# Varying a nanobody against an Enterococcus XRE family regulator

The target is an XRE family transcriptional regulator from Enterococcus, or possibly one domain of it: MDKGVADIVKIKQVLKQESVKSLVEGTGLSKSTISSLKSGTRKVEKLNLSAAIKLTEYSDQVFRPIIEIWGEKPKK

The binder is a nanobody with this starting sequence: EVQLLESGGGLVQPGGSLRLSCAASGFTLSDYFMSWVRQAPGKGPEWVSGIRENYGYTVYADSVKGRFTISRDNSKNTLYLQMNSLRAEDTAVYYCARFEFDPGSERYVQDYRGQGTLVTVSS

Predicted starting complex, target first:
């Protein structure tokens, strides 16, 4: 795979969506790393590149969006 | 300035295939969760398939999984839906829709759609 990309938005989404157990099993990152990221004591923006890529890839792998059809943005 | 223009709808026999296109302007397709949403006569809208921002990871409703394929061509800023093994229940107006993630509600919310293209599956 030549998709070695880190996406902070996707990382934050998957950290909220998935349990500590799911994230550890899916990414191979330690429980303490995942727990500190979920609690906010460790910043997503300070992750090493390898960890950020693993979380980004897992976010896509388990992507199950909650979708609201016919929502409108406010017009000016 | 945002525009989405669907095309490719028509009349097809059950088991047939159609390919829908959606030409986008005013924004870059790959920056958004782009989807196809359909609305059958007398029914509410149904989300069909989406393609995720950036990498283009695809997701499908169970009702179309294995039969429909969403794709995009970023060089043409165009979204596609390949529909195979069509059934009468696939008859609907198909809309190309742009979704934006709302962090407050943690939902993808539709903000723009096209006029739609009619697909009729009938013997």
């Amino acid at each position: 795979m030549d998709k070695g990309v880190a996406d902070i938005v996707k990382i934050k989404q998957v950290l909220k969506q998935e349990s500590v157990k799911s994230l550890v099993e899916g990414t191979g990152l330690s429980k303490s790393t995942i727990s500190s990221l979920k609690s906010g004591t460790r910043k997503v923006e300070k992750l090493n590149l390898s960890a950020a890529i693993k979380l980004t890839e897992y976010s896509d792998q388990v992507f199950r969006p909650i979708i609201e059809i016919w929502g409108e943005k406010p017009k000016k | 300035e945002v525009q989405l223009l669907e095309s490719g709808g028509g009349l097809v026999q059950p088991g047939g295939s159609l390919r829908l296109s959606c030409a986008a302007s005013g924004f870059t397709l790959s920056d958004y969760f782009m989807s196809w949403v359909r609305q059958a006569p007398g029914k509410g809208p149904e989300w069909v398939s989406g393609i995720r921002e950036n990498y283009g990871y695809t997701v499908y409703a169970d009702s179309v999984k294995g039969r429909f394929t969403i794709s995009r061509d970023n060089s043409k800023n165009t979204l596609y839906l390949q529909m195979n093994s069509l059934r009468a229940e696939d008859t609907a107006v198909y809309y190309c829709a742009r979704f934006e993630f709302d962090p407050g509600s943690e939902r993808y919310v539709q903000d723009y759609r096209g006029q739609g293209t009619l697909v009729t599956v009938s013997s």

In the starting complex, the site has two characters. The target's helices and a nearby loop offer polar side chains, including Asp7, Lys10, Gln13, Lys16 and Asp60, while the stretch from Phe63 to Trp70 is largely hydrophobic and contains a short strand. The nanobody meets them with its three binding loops (CDR1 to CDR3) and part of its framework.

All structures and effects here come from a computer model's assessment of the interface, not from measurement. Each mutant is made from and compared with the best design so far, called the reference. Numbering is sequential along each chain and follows no antibody scheme.

Mutant 1. The substitution is phenylalanine 99 to isoleucine, in CDR3, where the ring rests against target Ile67. If the binder is edited this way, it is predicted to bind about as strongly, and the reference stays. The model cannot place this mutant confidently, so whether isoleucine keeps the contact is unknown.

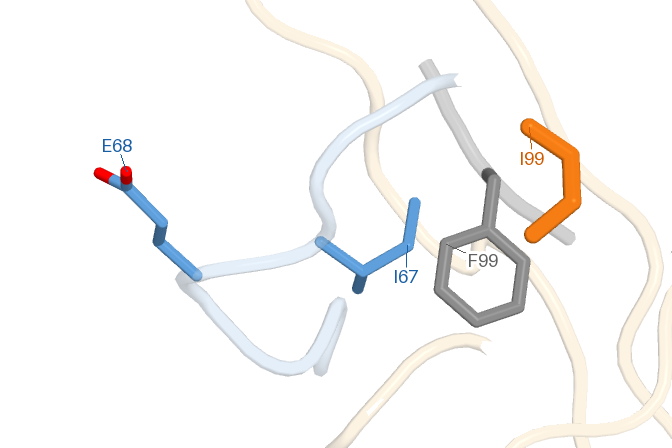
Phenylalanine 99 to isoleucine beside target Ile67 and Glu68, with the old side chain gray, the new one orange and the target's residues blue. The close-ups each come from a single predicted structure, whose polar contacts are dashed; the description keeps to bonds found in a majority of the models.

Mutant 2. Two CDR3 substitutions come together: glutamate 106 to arginine and glutamine 110 to proline. Glu106 forms a salt bridge with target Lys16, while Gln110 makes a backbone hydrogen bond with target Glu68 and touches Ile69 and Trp70. Incorporating both is expected to reduce affinity, so the pair is set aside. No reliable structure emerges, and this result alone cannot divide the blame.

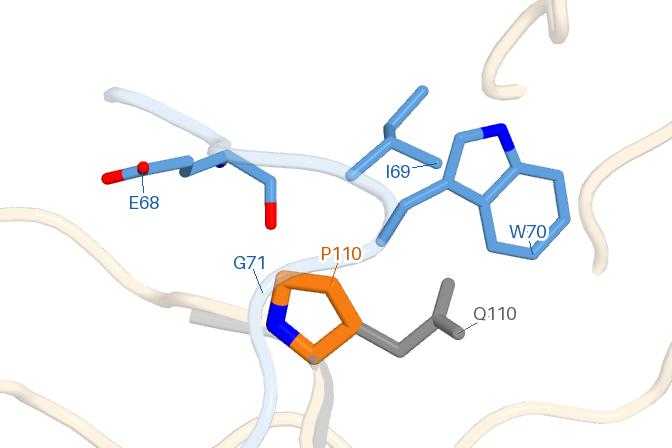
Glutamine 110 to proline, overlaid on the earlier design's pose, near target Glu68, Ile69 and Trp70.

Mutant 3. Arginine 52 to lysine, in CDR2, is paired with tyrosine 108 to arginine, in CDR3. Arg52 forms a salt bridge with target Asp60, hydrogen bonds to Gln13 and Ser59, and lies against Lys10 and Phe63. Tyr108 touches target Phe63 and Pro65, hydrogen bonds to Gln13, and pairs its backbone with Ile66 and Glu68. Once both are introduced, the modelled interaction weakens, and neither is kept. The new geometry is uncertain, but disturbing two such well-connected residues is a plausible cause.

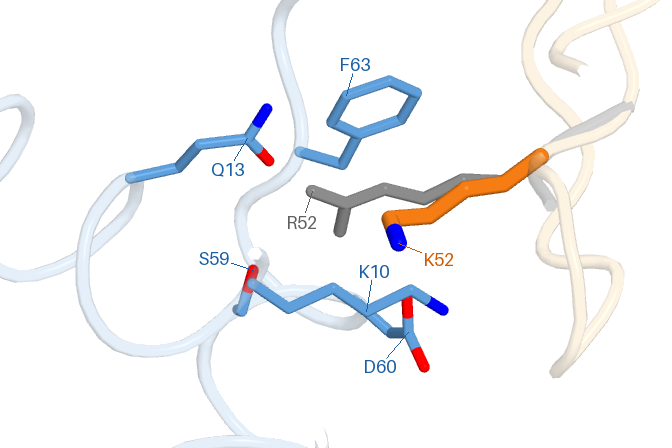
Arginine 52 to lysine, overlaid on the earlier design's pose, among target Lys10, Gln13, Ser59, Asp60 and Phe63.

Mutant 4. Glutamate 106 to phenylalanine replaces the salt bridge partner of target Lys16 with a neutral ring. For this variant, predicted binding stays about the same, and the reference is unchanged. Phe106 lies along target Gln13, Lys16 and Gln17. Either this packing makes up for the salt bridge, or the bridge contributes little to begin with.

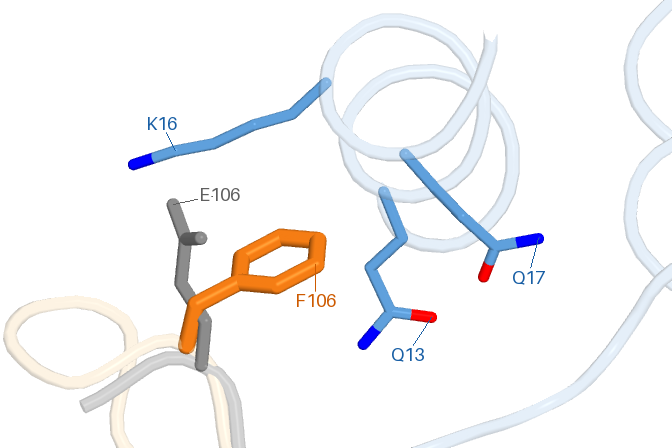
Glutamate 106 to phenylalanine beside target Gln13, Lys16 and Gln17.

Mutant 5. Glutamate 106 to arginine, now alone, reverses the charge facing target Lys16. With this substitution, the binder is predicted to hold the target less strongly, so Glu106 stays. There is no dependable pose to inspect. Since neutral phenylalanine is tolerated, repulsion from the lysine is a likelier explanation than the missing salt bridge.

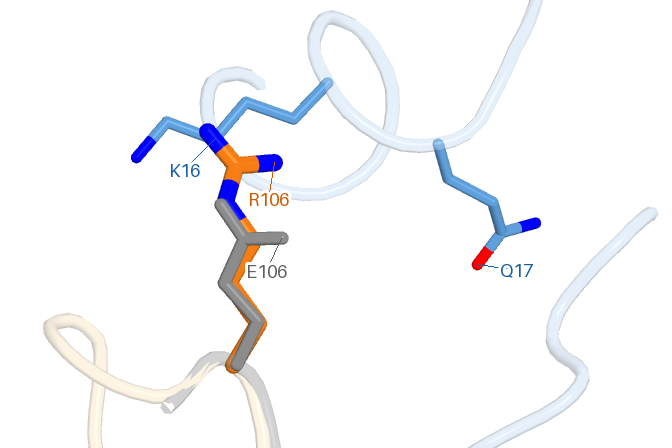
Glutamate 106 to arginine, overlaid on the earlier design's pose, near target Lys16 and Gln17.

Mutant 6. Arginine 52 to serine shortens the side chain that reaches target Gln13, Ser59 and Asp60, and removes a positive charge near Lys10. Incorporating it lowers the computed affinity, and it is dropped. The mutant's placement is unresolved. Serine is probably too short to span the same polar partners, and any relief of repulsion from the lysine appears not to compensate.

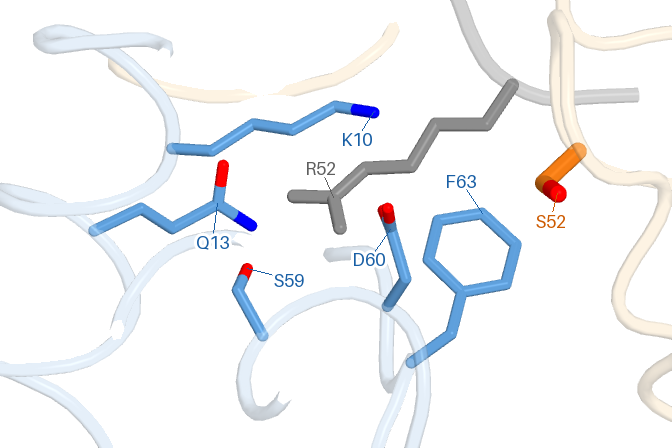
Arginine 52 to serine among target Lys10, Gln13, Ser59, Asp60 and Phe63.

Mutant 7. Asparagine 54 to tyrosine changes a CDR2 residue that hydrogen bonds to target Asp7. Once it is introduced, the predicted interaction is essentially unaltered, and the reference stands. Tyr54 finds no steady partner. Elsewhere, binder Glu53 gains a salt bridge with target Lys10, and binder Tyr55 meets target Glu57 and Asp60, while binder Arg52 and Pro45 lose some contacts. These gains and losses may roughly cancel.

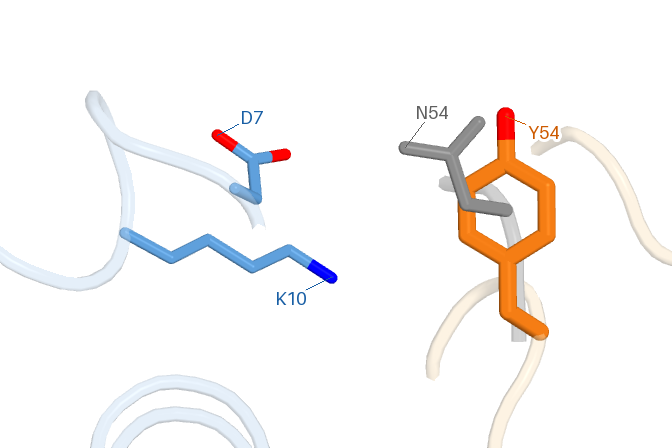
Asparagine 54 to tyrosine near target Asp7 and Lys10.

Mutant 8. Tyrosine 57 to arginine comes with glutamine 110 to isoleucine. Tyr57, in CDR2, leans on target Asp60, and Gln110 runs alongside target Glu68 to Trp70. For this variant, binding is expected to deteriorate, and both are discarded. Arginine near an aspartate and isoleucine near a hydrophobic patch look reasonable on paper, and without a trustworthy structure the loss goes unexplained.

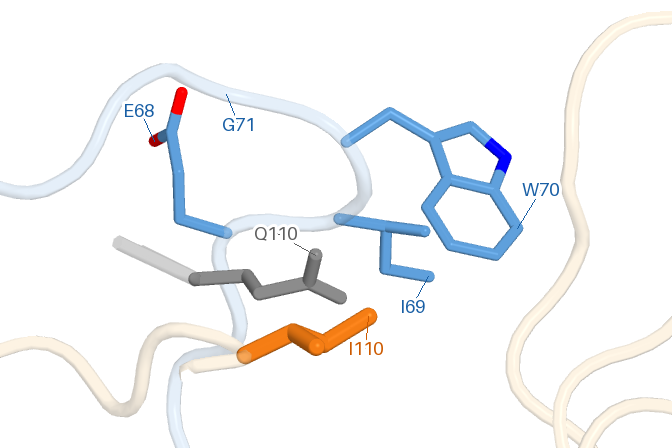
Glutamine 110 to isoleucine beside target Glu68, Ile69, Trp70 and Gly71.

Mutant 9. Phenylalanine 101 to leucine is combined with glutamine 110 to tyrosine. Phe101, in CDR3, touches target Gln13, while Gln110 contacts target Glu68, Ile69 and Trp70. If the binder carries both, it is predicted to bind less strongly, so neither goes forward. The model settles on no clear arrangement. The cost could come from losing a ring at 101, adding one at 110, or both.

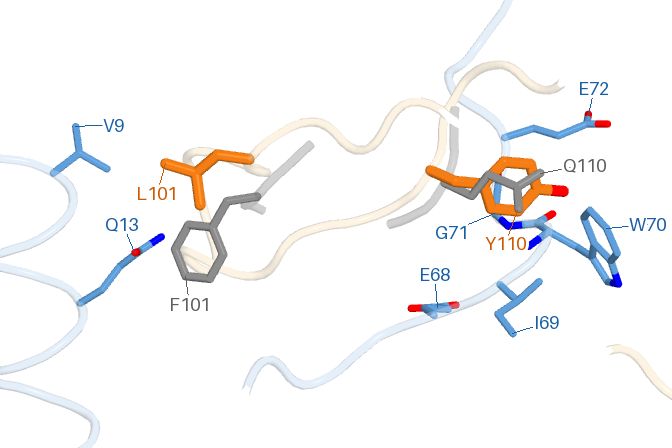
Glutamine 110 to tyrosine and phenylalanine 101 to leucine, overlaid on the earlier design's pose, with target Val9, Gln13 and Glu68 to Glu72.

Mutant 10. Tyrosine 108 to arginine, by itself, replaces the ring that covers target Phe63 and Pro65 and hydrogen bonds to Gln13. Incorporating it is expected to reduce affinity, and Tyr108 remains. The new contacts cannot be read with confidence, but a flexible, charged side chain is probably a poor match for that nonpolar surface.

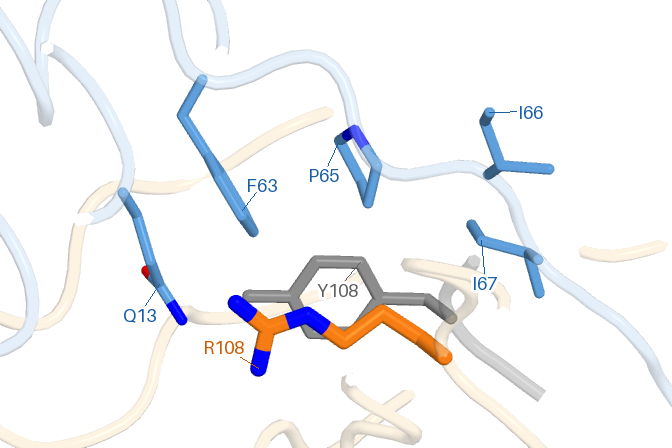
Tyrosine 108 to arginine among target Gln13, Phe63, Pro65, Ile66 and Ile67.

Mutant 11. Glutamine 110 to proline, by itself, alters the residue that pairs with the backbone of target Glu68 and touches Ile69 and Trp70. Once it is introduced, the modelled interaction strengthens, and this mutant becomes the reference. The backbone hydrogen bond is gone, but Pro110 fits against target Glu68 and Trp70. Binder Ala97 also reaches that tryptophan, while binder Val37 loses target Ile69. Proline's rigid ring may hold the end of CDR3 in a suitable shape. In hindsight, Arg106 is the likely liability in mutant 2.

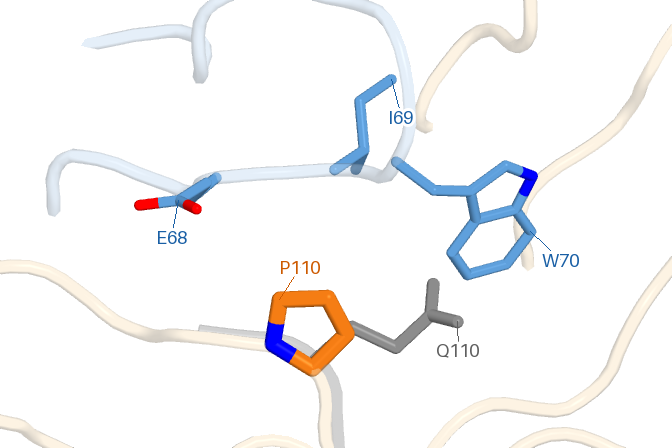
Glutamine 110 to proline, with the old binder overlaid on the new pose, beside target Glu68, Ile69 and Trp70.

Mutant 12. Asparagine 54 to arginine arrives with glutamate 106 to glycine. In the current reference, Asn54 has no stable target contact, and Glu106 still pairs with target Lys16. For this variant, predicted binding improves greatly, and both substitutions enter the reference. Arg54 forms a salt bridge with target Asp7, while Gly106 only grazes target Lys16 and Ile66. Binder Tyr55 gains contacts with target Met1 and Asp2, binder Val59 meets target Pro65, and binder Tyr57 leaves target Asp60. The new charge pair and a more pliable CDR3 may both help, but their shares cannot be separated.

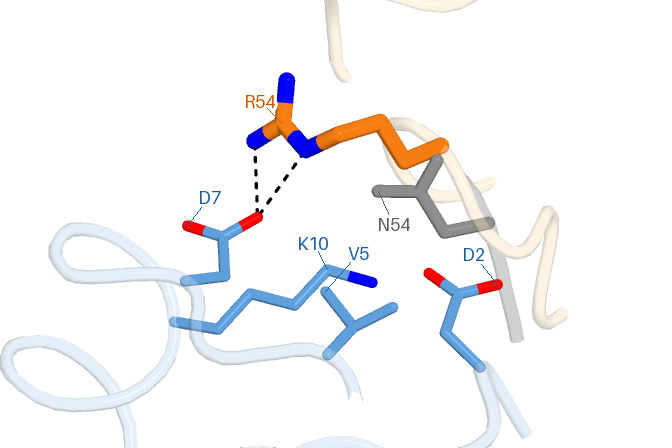
Asparagine 54 to arginine near target Asp2, Val5, Asp7 and Lys10.

Mutant 13. Phenylalanine 101 to tyrosine and glycine 104 to glutamine both enlarge CDR3 residues. Phe101 now sits against target Val9, Lys12 and Gln13, and Gly104 lightly brushes target Lys16. Incorporating the pair reduces the computed affinity, so the reference holds. Tyr101 keeps only Gln13, and Gln104 adds no real contact, although binder Tyr108 gains a hydrogen bond to target Gln13. The added hydroxyl may unseat the ring, or the loop may need glycine's flexibility.

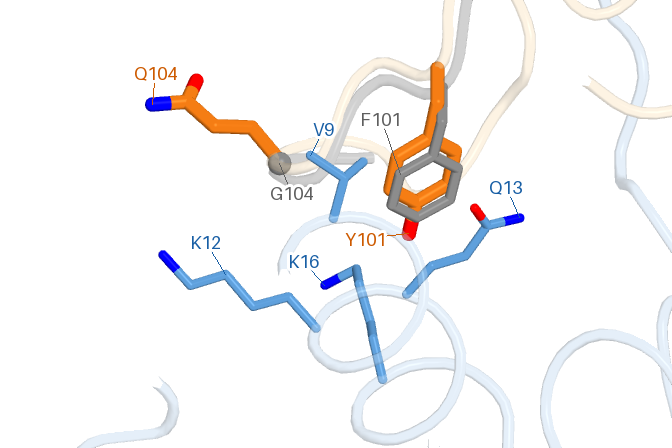
Phenylalanine 101 to tyrosine and glycine 104 to glutamine beside target Val9, Lys12, Gln13 and Lys16.

Mutant 14. Phenylalanine 101 to leucine, alone this time, puts a branched side chain where the ring meets target Val9, Lys12 and Gln13. Once it is introduced, the predicted interaction weakens sharply, and it is not kept. Leu101 retains Val9 and Gln13 but loses Lys12. Binder Pro103 also loses its backbone hydrogen bond to target Lys16, and binder Tyr108 its packing with target Gln13, though binder Pro110 gains target Ile69. The flat ring seems both to cover the helix and to position the surrounding loop.

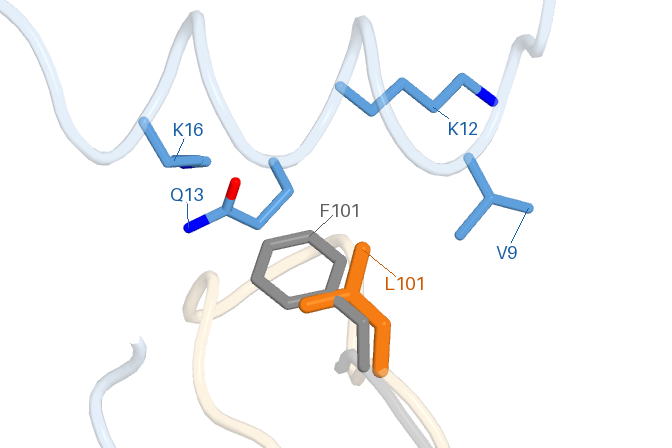
Phenylalanine 101 to leucine against target Val9, Lys12, Gln13 and Lys16.

Mutant 15. Tyrosine 57 to arginine is paired with tyrosine 112 to leucine. In this reference Tyr57 touches target Phe63, and Tyr112, in CDR3, touches target Lys76. For this variant, modelled binding deteriorates badly, and both tyrosines stay. Arg57 still meets Phe63, but Leu112 has no lasting contact. Binder Tyr55 and Tyr108 lose their packing with target Asp2 and Gln13, respectively. Both mutants containing Arg57 fare worse, which casts suspicion on it, but neither isolates it.

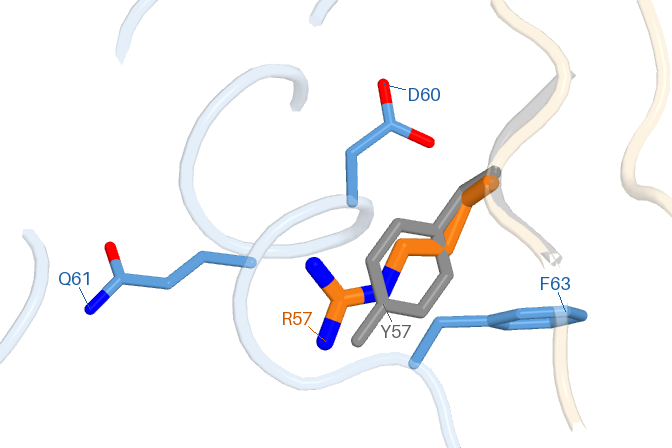
Tyrosine 57 to arginine near target Asp60, Gln61 and Phe63.

Mutant 16. Phenylalanine 101 to serine exchanges the ring lying on target Val9, Lys12 and Gln13 for a small polar group. If the binder is edited this way, it is predicted to bind far less strongly, so Phe101 is retained. The model offers no firm placement. Together with the leucine result, this suggests that the helix calls for a broad hydrophobic side chain here.

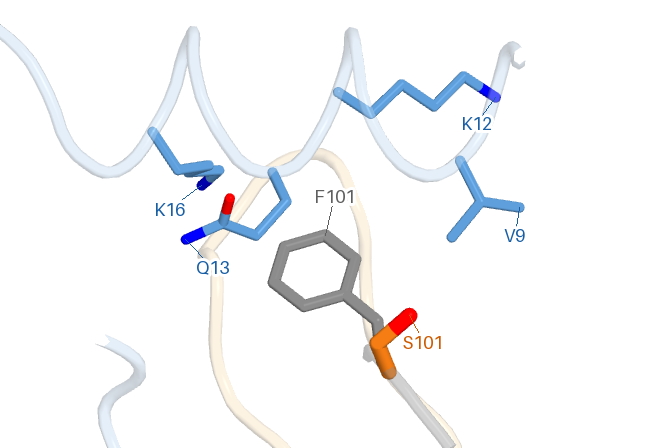
Phenylalanine 101 to serine, overlaid on the earlier design's pose, with target Val9, Lys12, Gln13 and Lys16.

Mutant 17. Tyrosine 55 to glycine removes a CDR2 side chain altogether. Tyr55 touches target Met1, Asp2 and Asp60 and has hydrogen bonds with the first two. Incorporating glycine is expected to boost affinity, and this mutant becomes the reference. Gly55 makes only glancing contact with target Lys10, so the contacts do not explain the gain. Perhaps glycine eases the turn of the loop, or the tyrosine crowds the target's N terminus.

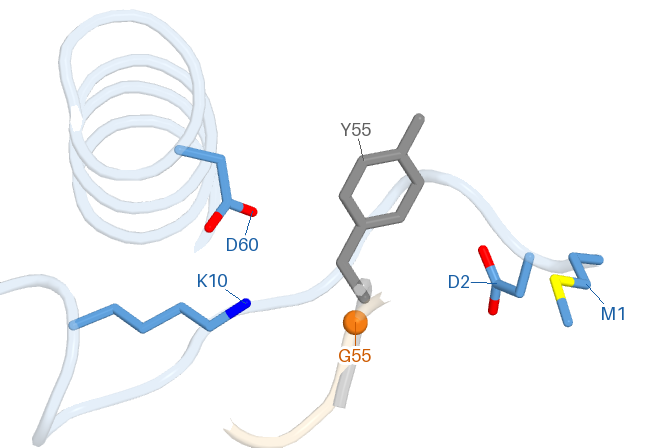
Tyrosine 55 to glycine near target Met1, Asp2, Lys10 and Asp60.

The best design of the series carries asparagine 54 to arginine, tyrosine 55 to glycine, glutamate 106 to glycine and glutamine 110 to proline. It ranks far above the start in predicted binding, and its interface is modelled with confidence.

Its sequence is: EVQLLESGGGLVQPGGSLRLSCAASGFTLSDYFMSWVRQAPGKGPEWVSGIRERGGYTVYADSVKGRFTISRDNSKNTLYLQMNSLRAEDTAVYYCARFEFDPGSGRYVPDYRGQGTLVTVSS

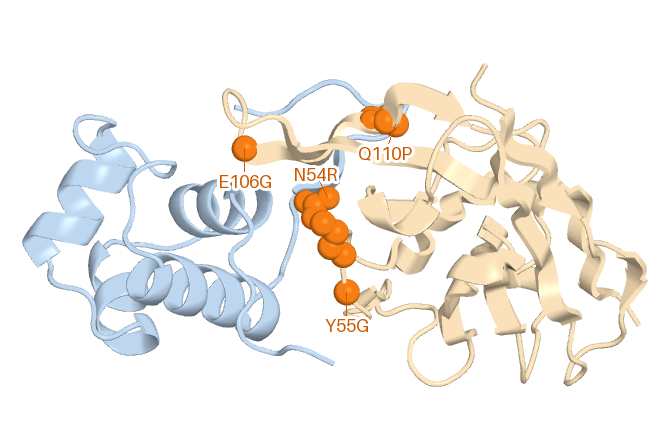
The whole final complex, with the target pale blue, the binder pale orange and the side chains that differ from the start as orange spheres.

On the target's helical side, the predictions favor a ring and well-placed charges. Binder Phe101 covers target Val9, Lys12, Gln13 and Lys16, while the backbone of binder Pro103 and Gly104 hydrogen bonds to that last lysine. Position 52 suits arginine, which is long enough to link target Gln13, Ser59 and Asp60. Arginine at 54, facing target Asp7, and glycine at 106 are favored as a pair, and glycine is preferred to tyrosine at 55.

Along the hydrophobic stretch, the predictions favor nonpolar cover and backbone pairing. Binder Tyr108 supplies both, lying over target Phe63 and Pro65 while bonding to the strand. Binder Phe33, Trp47 and Phe99 surround target Ile67, although isoleucine appears tolerable at 99. Proline is preferred to glutamine at 110, where it joins binder Val37, Pro45, Tyr95, Ala97 and Arg113 around target Trp70.

The predictions argue against leucine or serine at 101, serine at 52, arginine at 108, and a positive charge at 106 beside target Lys16. Lysine at 52, arginine at 57, tyrosine at 101, glutamine at 104, isoleucine or tyrosine at 110, and leucine at 112 warrant a more tentative caution, since each loses ground only in the company of another substitution.